# Mutating a minibinder against Hfx-Cass5

The target is a bacterial Integron Cassette Protein Hfx-Cass5 domain-containing protein.

Target sequence: MKKEILKKIEVLESGKLILILENKGQSYYQFVYREAAGVYWNPSLNGFISTEPKDWSYSKWFSHIVEVVNKTGIQLALSDNTEWIGLDSSDKEIILTEYSDQS

Starting binder sequence: SMELFKKLREELMEAVKGTGKEKEFEEKFDQMMEARENGDAQKAMDILAYMMWMLVEMGLPDDEELKDLLFDAMDEFMEALQQ

Folding the sequences together gives this model.
């Protein structure tokens, strides 16, 4: 299981959620493509992004990305330095409650 | 193998035909093959990963044969890096 620390959790101008890694990711992270779950690796932004159009909250999109990425052998983790860009406080609070106590 | 990459090129260029991105994909593929020929498997794999992202950005399709070829190429580059 490869552990990756999240540098940023960002809502892009497109409205898609991306989870950007603190350390440079690996090209083989493209194996997430095989899960056929609308989660992909963006090597230019160094992050896992959801491209599937769903009427979900951003906390739901976050959980989905984390679960799909975990199936490929990668554990995404929050840190005290993780930046939050474009998420409202309610989504941030849900994510923090669900994930910050799991380490 | 040489036959894997010949078939990958054929399937990739057919998949992006009519999209207006043909030159970009052909250029990237040629760069990947140049890196492979030079023994730089890491660079070749990085270019492959970029092309796979380009396909995702374009919303390109559920072509299972193309997907299998892309991942076979990725496996070949990863195997080369182990040596």
């Amino acid at each position: 299981m490869k552990k990756e620390i999240l540098k940023k959790i960002e809502v892009l101008e497109s409205g898609k959620l991306i989870l950007i890694l603190e350390n440079k990711g690996q090209s083989y992270y493209q194996f997430v493509y095989r899960e056929a779950a609308g989660v992909y690796w963006n090597p230019s932004l160094n992050g896992f992004i959801s491209t599937e159009p769903k009427d979900w909250s951003y906390s739901k999109w976050f959980s989905h990305i984390v679960e799909v990425v975990n199936k490929t052998g990668i554990q995404l983790a929050l840190s005290d330095n993780t930046e939050w860009i474009g998420l409202d406080s309610s989504d941030k609070e849900i994510i923090l409650t669900e994930y910050s106590d799991q380490s | 193998s040489m036959e894997l990459f010949k078939k990958l090129r054929e399937e990739l260029m057919e998949a992006v035909k009519g999209t207006g991105k043909e030159k970009e994909f052909e250029e990237k593929f040629d760069q990947m093959m140049e890196a492979r020929e030079n023994g730089d498997a890491q660079k070749a794999m990085d270019i492959l990963a970029y092309m796979m992202w380009m396909l995702v950005e374009m919303g390109l399709p559920d072509d299972e044969e193309l997907k299998d070829l892309l991942f076979d190429a990725m496996d070949e580059f990863m195997e080369a890096l182990q040596q």

All structures and binding effects described here are computed predictions, not measurements.

## K to R at position 67, F to W at position 71

What happens when these two side chains on binder helix 4 grow?

Result: The modelled interaction gets weaker. R67 touches target Y33 as lysine does, but where F71 meets target Q30, F31, Y33 and R34, tryptophan keeps only F31 and R34. Binder D75 also loses its salt bridge to target R34. The larger ring may fit poorly, though neither mutation is isolated. The starting design remains the parent.

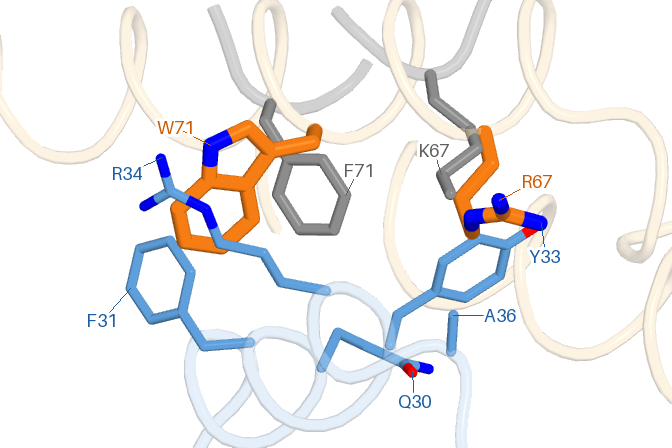
K to R at position 67 and F to W at position 71, with old side chains gray, new ones orange, and target Q30, F31, Y33 and R34 blue. Dashes in these pictures mark polar contacts in a single prediction; the text counts only contacts that most of the models share.

## D to L at position 46, Y to F at position 50

How does binder helix 3 fare with less polar side chains?

Result: The modelled interaction is much weaker, and the candidate cannot be placed reliably. The parent's D46 hydrogen-bonds to target S27, which a leucine side chain cannot do, while its Y50 only grazes target P43 and S44. Position 46 is therefore the likelier cause.

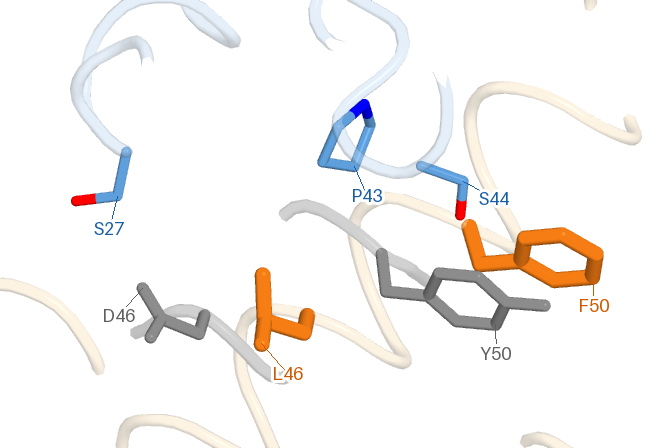
D to L at position 46 and Y to F at position 50, with target S27, P43 and S44.

## M to Q at position 52

What does a polar side chain of similar length do here?

Result: This mutation greatly weakens the modelled interaction, leaving no dependable binding arrangement. Binder M52 rests against target Q30 in the parent, and an amide may be costly to bury in its place.

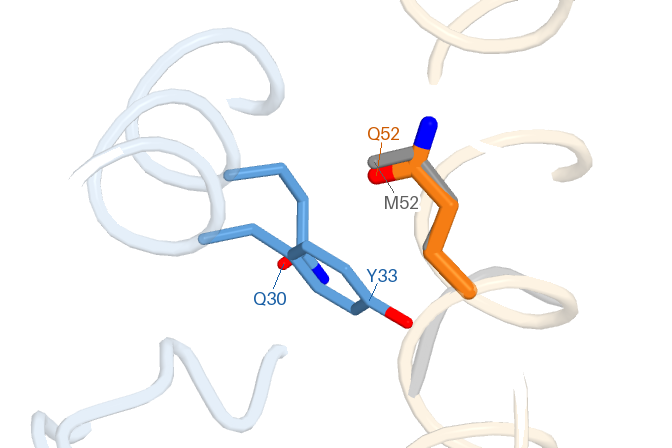
M to Q at position 52, overlaid on the parent's pose beside target Q30 and Y33.

## M to L at position 52, F to Y at position 71

How do a branched side chain and an added hydroxyl compare with the parent?

Result: The modelled interaction becomes far weaker, and its geometry is uncertain. The parent's M52 and F71 both touch target Q30. Either new shape could disturb this shared patch, and their effects cannot be separated.

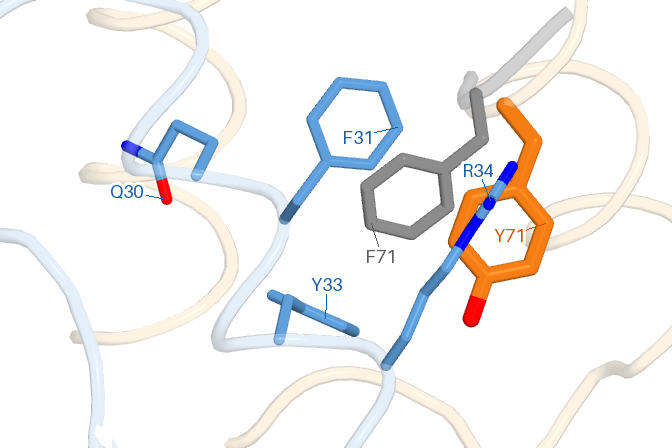
F to Y at position 71, overlaid on the parent's pose with target Q30, F31, Y33 and R34.

## A to L at position 49

What follows from putting leucine in place of this alanine?

Result: A much weaker modelled interaction follows, with no trustworthy placement. The parent's A49 lies against target S27 and Q30, and its backbone hydrogen-bonds to Q30. Leucine probably reaches too far for so close an approach.

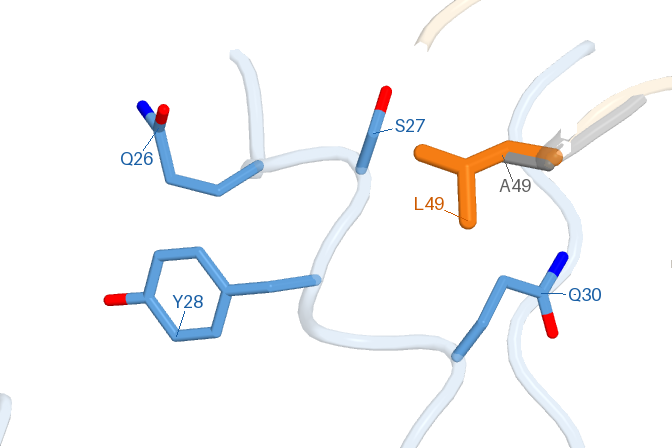
A to L at position 49, overlaid on the parent's pose near target S27, Y28 and Q30.

## A to L at position 49, W to T at position 53

What if that leucine comes with a smaller neighbour one helical turn away?

Result: Again the modelled interaction is far weaker, and the pose is unresolved. Threonine removes the ring that meets target N42, P43 and I49 in the parent. Since leucine alone is already damaging, this candidate says little about position 53.

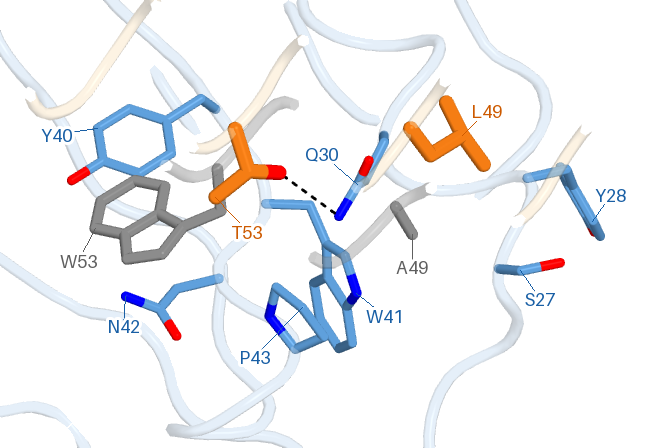
A to L at position 49 and W to T at position 53, with target S27, Q30, Y40, N42 and P43.

## D to E at position 46, M to R at position 74

How does the binder respond to a longer acid and a new positive charge?

Result: The modelled interaction weakens sharply, and no convincing complex emerges. Binder M74 contacts target Q30 and F31 in the parent, so arginine may bury a charge near the target's positive R34. Glutamate could also disturb the hydrogen bond to target S27.

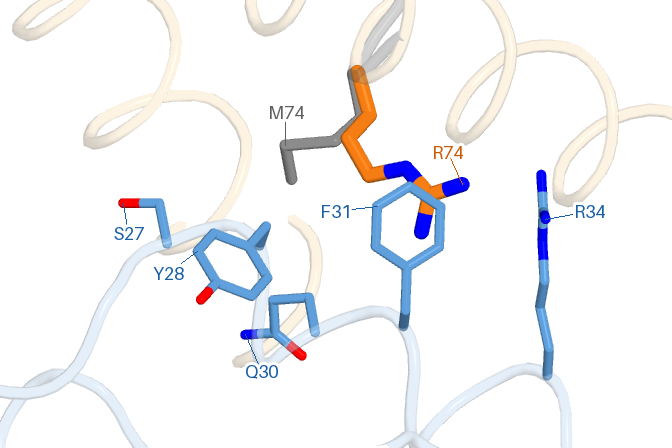
M to R at position 74, overlaid on the parent's pose near target Q30, F31 and R34.

## D to H at position 46, F to Q at position 71

What comes of adding a ring at one site and removing one at another?

Result: The candidate has a much weaker modelled interaction and no reliable orientation. Glutamine gives up the aromatic surface facing target F31 and Y33, while histidine changes the hydrogen-bond partner of target S27. Either could be responsible.

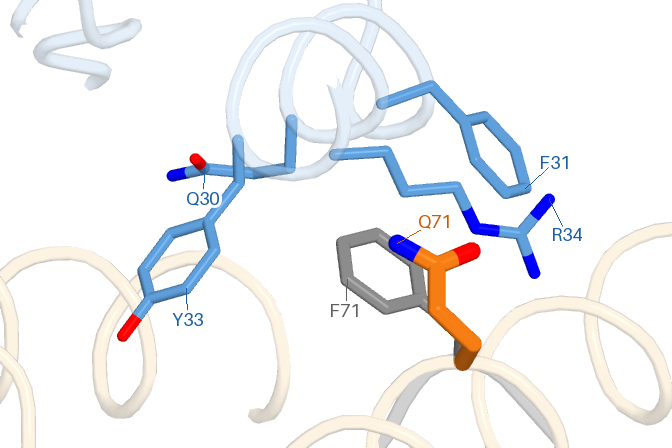
F to Q at position 71, overlaid on the parent's pose with target Q30, F31, Y33 and R34.

## D to E at position 46

Taken alone, what does lengthening this acid do?

Result: The modelled interaction gets weaker, though less severely than with arginine also at position 74, and the binder's placement is uncertain. The charge is unchanged, which suggests that aspartate's shorter reach suits the hydrogen bond to target S27.

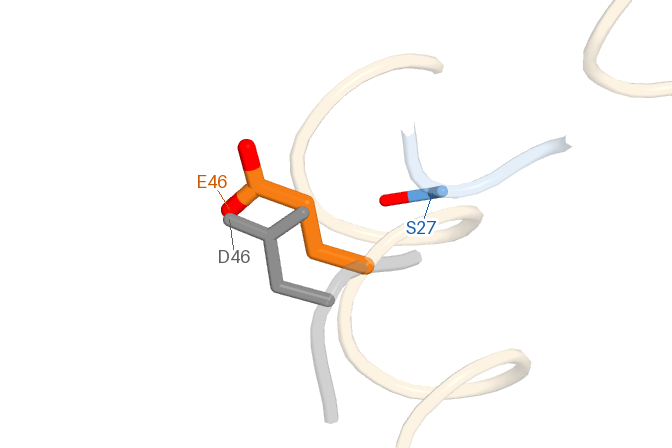
D to E at position 46, beside target S27.

## Q to Y at position 42, K to Q at position 67

What is the effect of adding an aromatic ring while removing a positive charge?

Result: The modelled interaction is far weaker, with no settled pose. In the parent, binder Q42 only brushes target S27, and binder K67 leans on target Y33. Tyrosine might crowd the interface edge, but these contacts do not identify the cause.

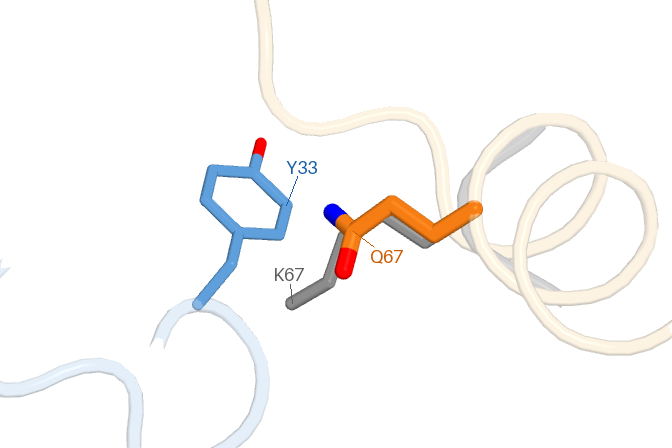
K to Q at position 67, beside target Y33.

## M to D at position 52, V to I at position 56

How do a short acid and a slightly larger hydrophobic residue fare on helix 3?

Result: Together they make the modelled interaction much weaker and its geometry unreliable. The parent's V56 sits against target Y33 and Y40, where isoleucine adds bulk. Aspartate is the stronger suspect, since polar glutamine at position 52 is damaging alone.

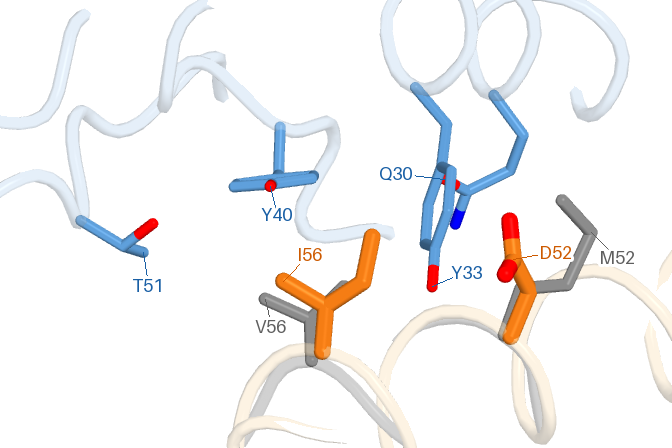
M to D at position 52 and V to I at position 56, overlaid on the parent's pose with target Q30, Y33, Y40 and T51.

## Q to S at position 42, Y to H at position 50

What happens when two peripheral binder residues shrink?

Result: The modelled interaction weakens. S42 has no lasting contact with the target, whereas H50 meets target P43 more fully than tyrosine does. The contacts do not clearly explain the loss.

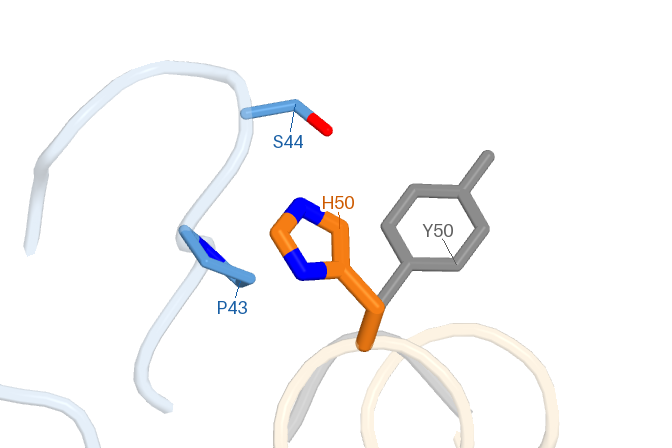
Y to H at position 50, with target P43 and S44.

## K to Q at position 67

What does removing this charge do by itself?

Result: The modelled interaction is essentially unchanged, and the parent is kept. Q67 still lies against target Y33, although binder V56 loses contact with that ring. The charge appears dispensable, which points to tyrosine at position 42 as the problem in the earlier pairing.

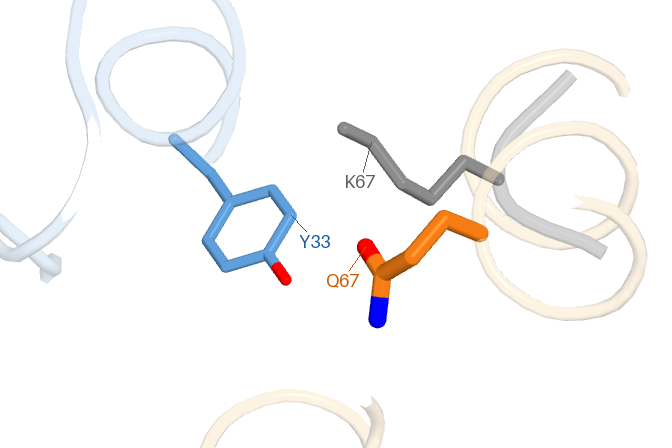
K to Q at position 67, shown with target Y33.

## Y to F at position 50, W to S at position 53

What follows from dropping a hydroxyl and trading tryptophan for serine?

Result: The modelled interaction gets much stronger, and both mutations pass into a new parent. F50 still only skims target P43 and S44. S53 touches target Y40, replacing tryptophan's contacts with N42, P43 and I49. Binder E57 now rests on target Y40 and hydrogen-bonds to Y40 and N42, while binder F71 and M74 lose contact with target Q30. Removing the bulky ring plausibly lets E57 reach the target strand, though neither mutation is tested alone.

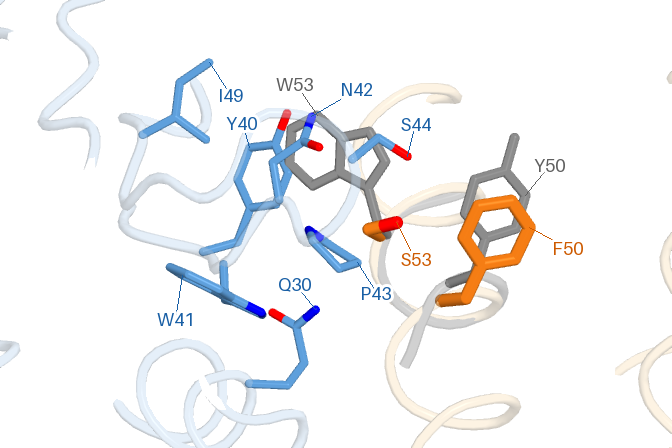
Y to F at position 50 and W to S at position 53, with target Y40, N42, P43, S44 and I49.

## D to G at position 75

How does the new parent respond to losing this side chain?

Result: Its modelled interaction becomes far weaker. Binder D75 touches target F31 and forms a salt bridge with target R34, whereas glycine retains only a glancing contact with F31. Binder S53 also loses target Y40. The missing charge pair is a likely cause, and glycine may loosen the helix too.

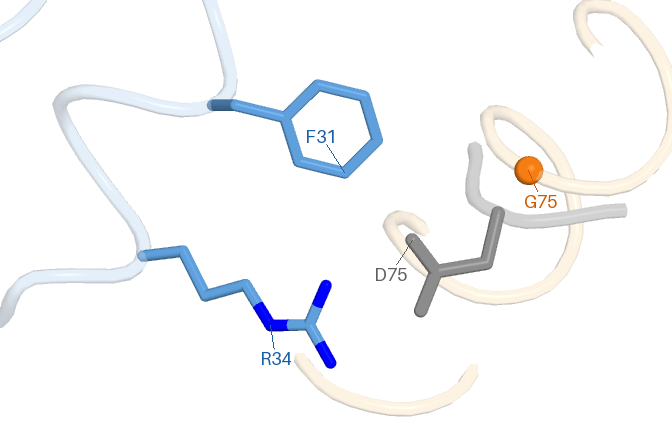
D to G at position 75, with target F31 and R34.

## E to M at position 57, K to Q at position 67

What if both of these charged residues become neutral?

Result: The modelled interaction weakens greatly, and the candidate finds no dependable pose. Methionine cannot reproduce glutamate's hydrogen bonds to target Y40 and N42. Because glutamine at position 67 makes little difference in the earlier parent, position 57 probably accounts for the loss.

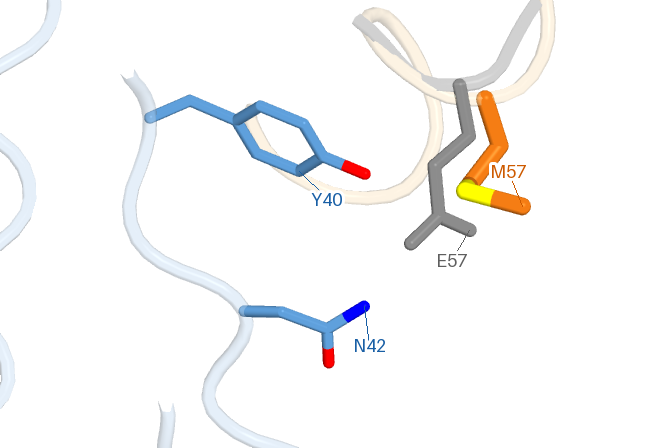
E to M at position 57, overlaid on the parent's pose with target Y40 and N42.

## D to N at position 75

How does an amide compare with an acid of nearly the same shape?

Result: The amide gives a much weaker modelled interaction. N75 keeps the contact with target F31 but lacks the salt bridge to target R34. Together with the glycine candidate, this suggests that the negative charge is what matters.

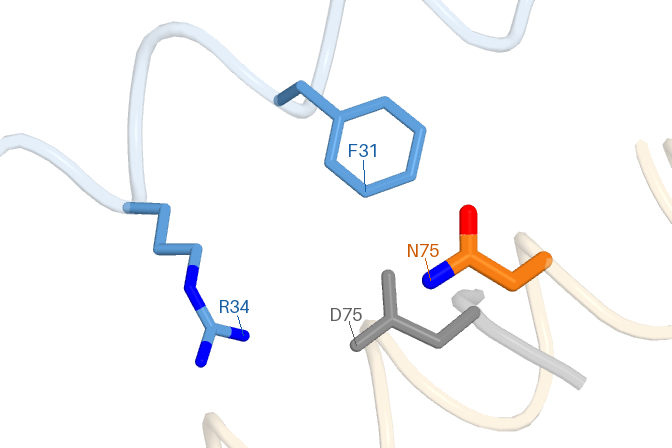
D to N at position 75, with target F31 and R34.

## A to V at position 49

What does a compact, branched side chain do at this position?

Result: The modelled interaction gets stronger, and the mutation is kept. The parent's A49 touches target S27 and makes a backbone hydrogen bond to target Q30. That bond is no longer seen, but V49 nestles against target S27, Q30 and P43. Binder M74 regains target Q30, while binder S53 loses target Y40.

Valine seems to fill a space that leucine overfills. However, leucine is tested only in the earlier parent, so the changes at positions 50 and 53 may also matter.

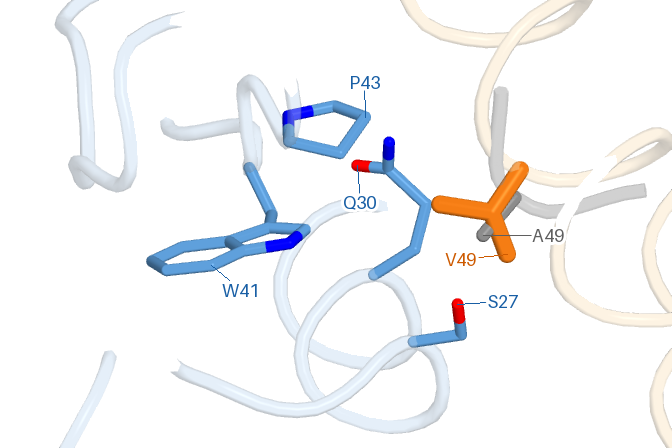
A to V at position 49, with target S27, Q30, W41 and P43.

## The final design

The best design carries A to V at position 49, Y to F at position 50 and W to S at position 53. Its modelled interaction is much stronger than the starting design's, and its interface is predicted with confidence.

Final binder sequence: SMELFKKLREELMEAVKGTGKEKEFEEKFDQMMEARENGDAQKAMDILVFMMSMLVEMGLPDDEELKDLLFDAMDEFMEALQQ

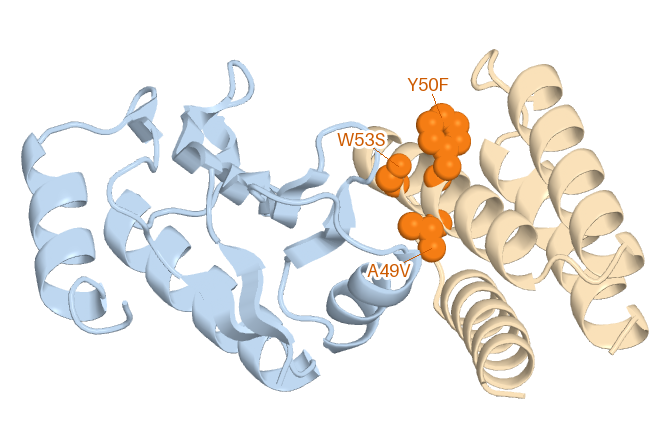
The final complex, with the target pale blue, the binder pale orange and the side chains that differ from the start as orange spheres.

## What this target wants from a binder

On binder helix 3, the predictions favor a short acid at position 46 to hydrogen-bond with target S27, compact valine at 49, and methionine at 52 against target Q30. They also favor small serine at 53, tested together with phenylalanine at 50, and glutamate at 57 to hydrogen-bond with target Y40. Binder M45 adds contact with target S27 and Y28, and binder V56 with target Y33, Y40 and T51.

On helix 4, they favor phenylalanine at 71 against target F31, Y33 and R34, and a negative charge at 75 to pair with R34. Binder M74 and the untested M78 provide hydrophobic cover for target F31. Position 67 accepts lysine or glutamine against target Y33, at least in the starting design.

The predictions argue against neutralizing position 75, lengthening the acid at 46, making 52 polar or placing leucine at 49. Less certainly, because the mutations come in pairs, they disfavor tyrosine at 42, methionine at 57, arginine at 74, and tryptophan, tyrosine or glutamine at 71.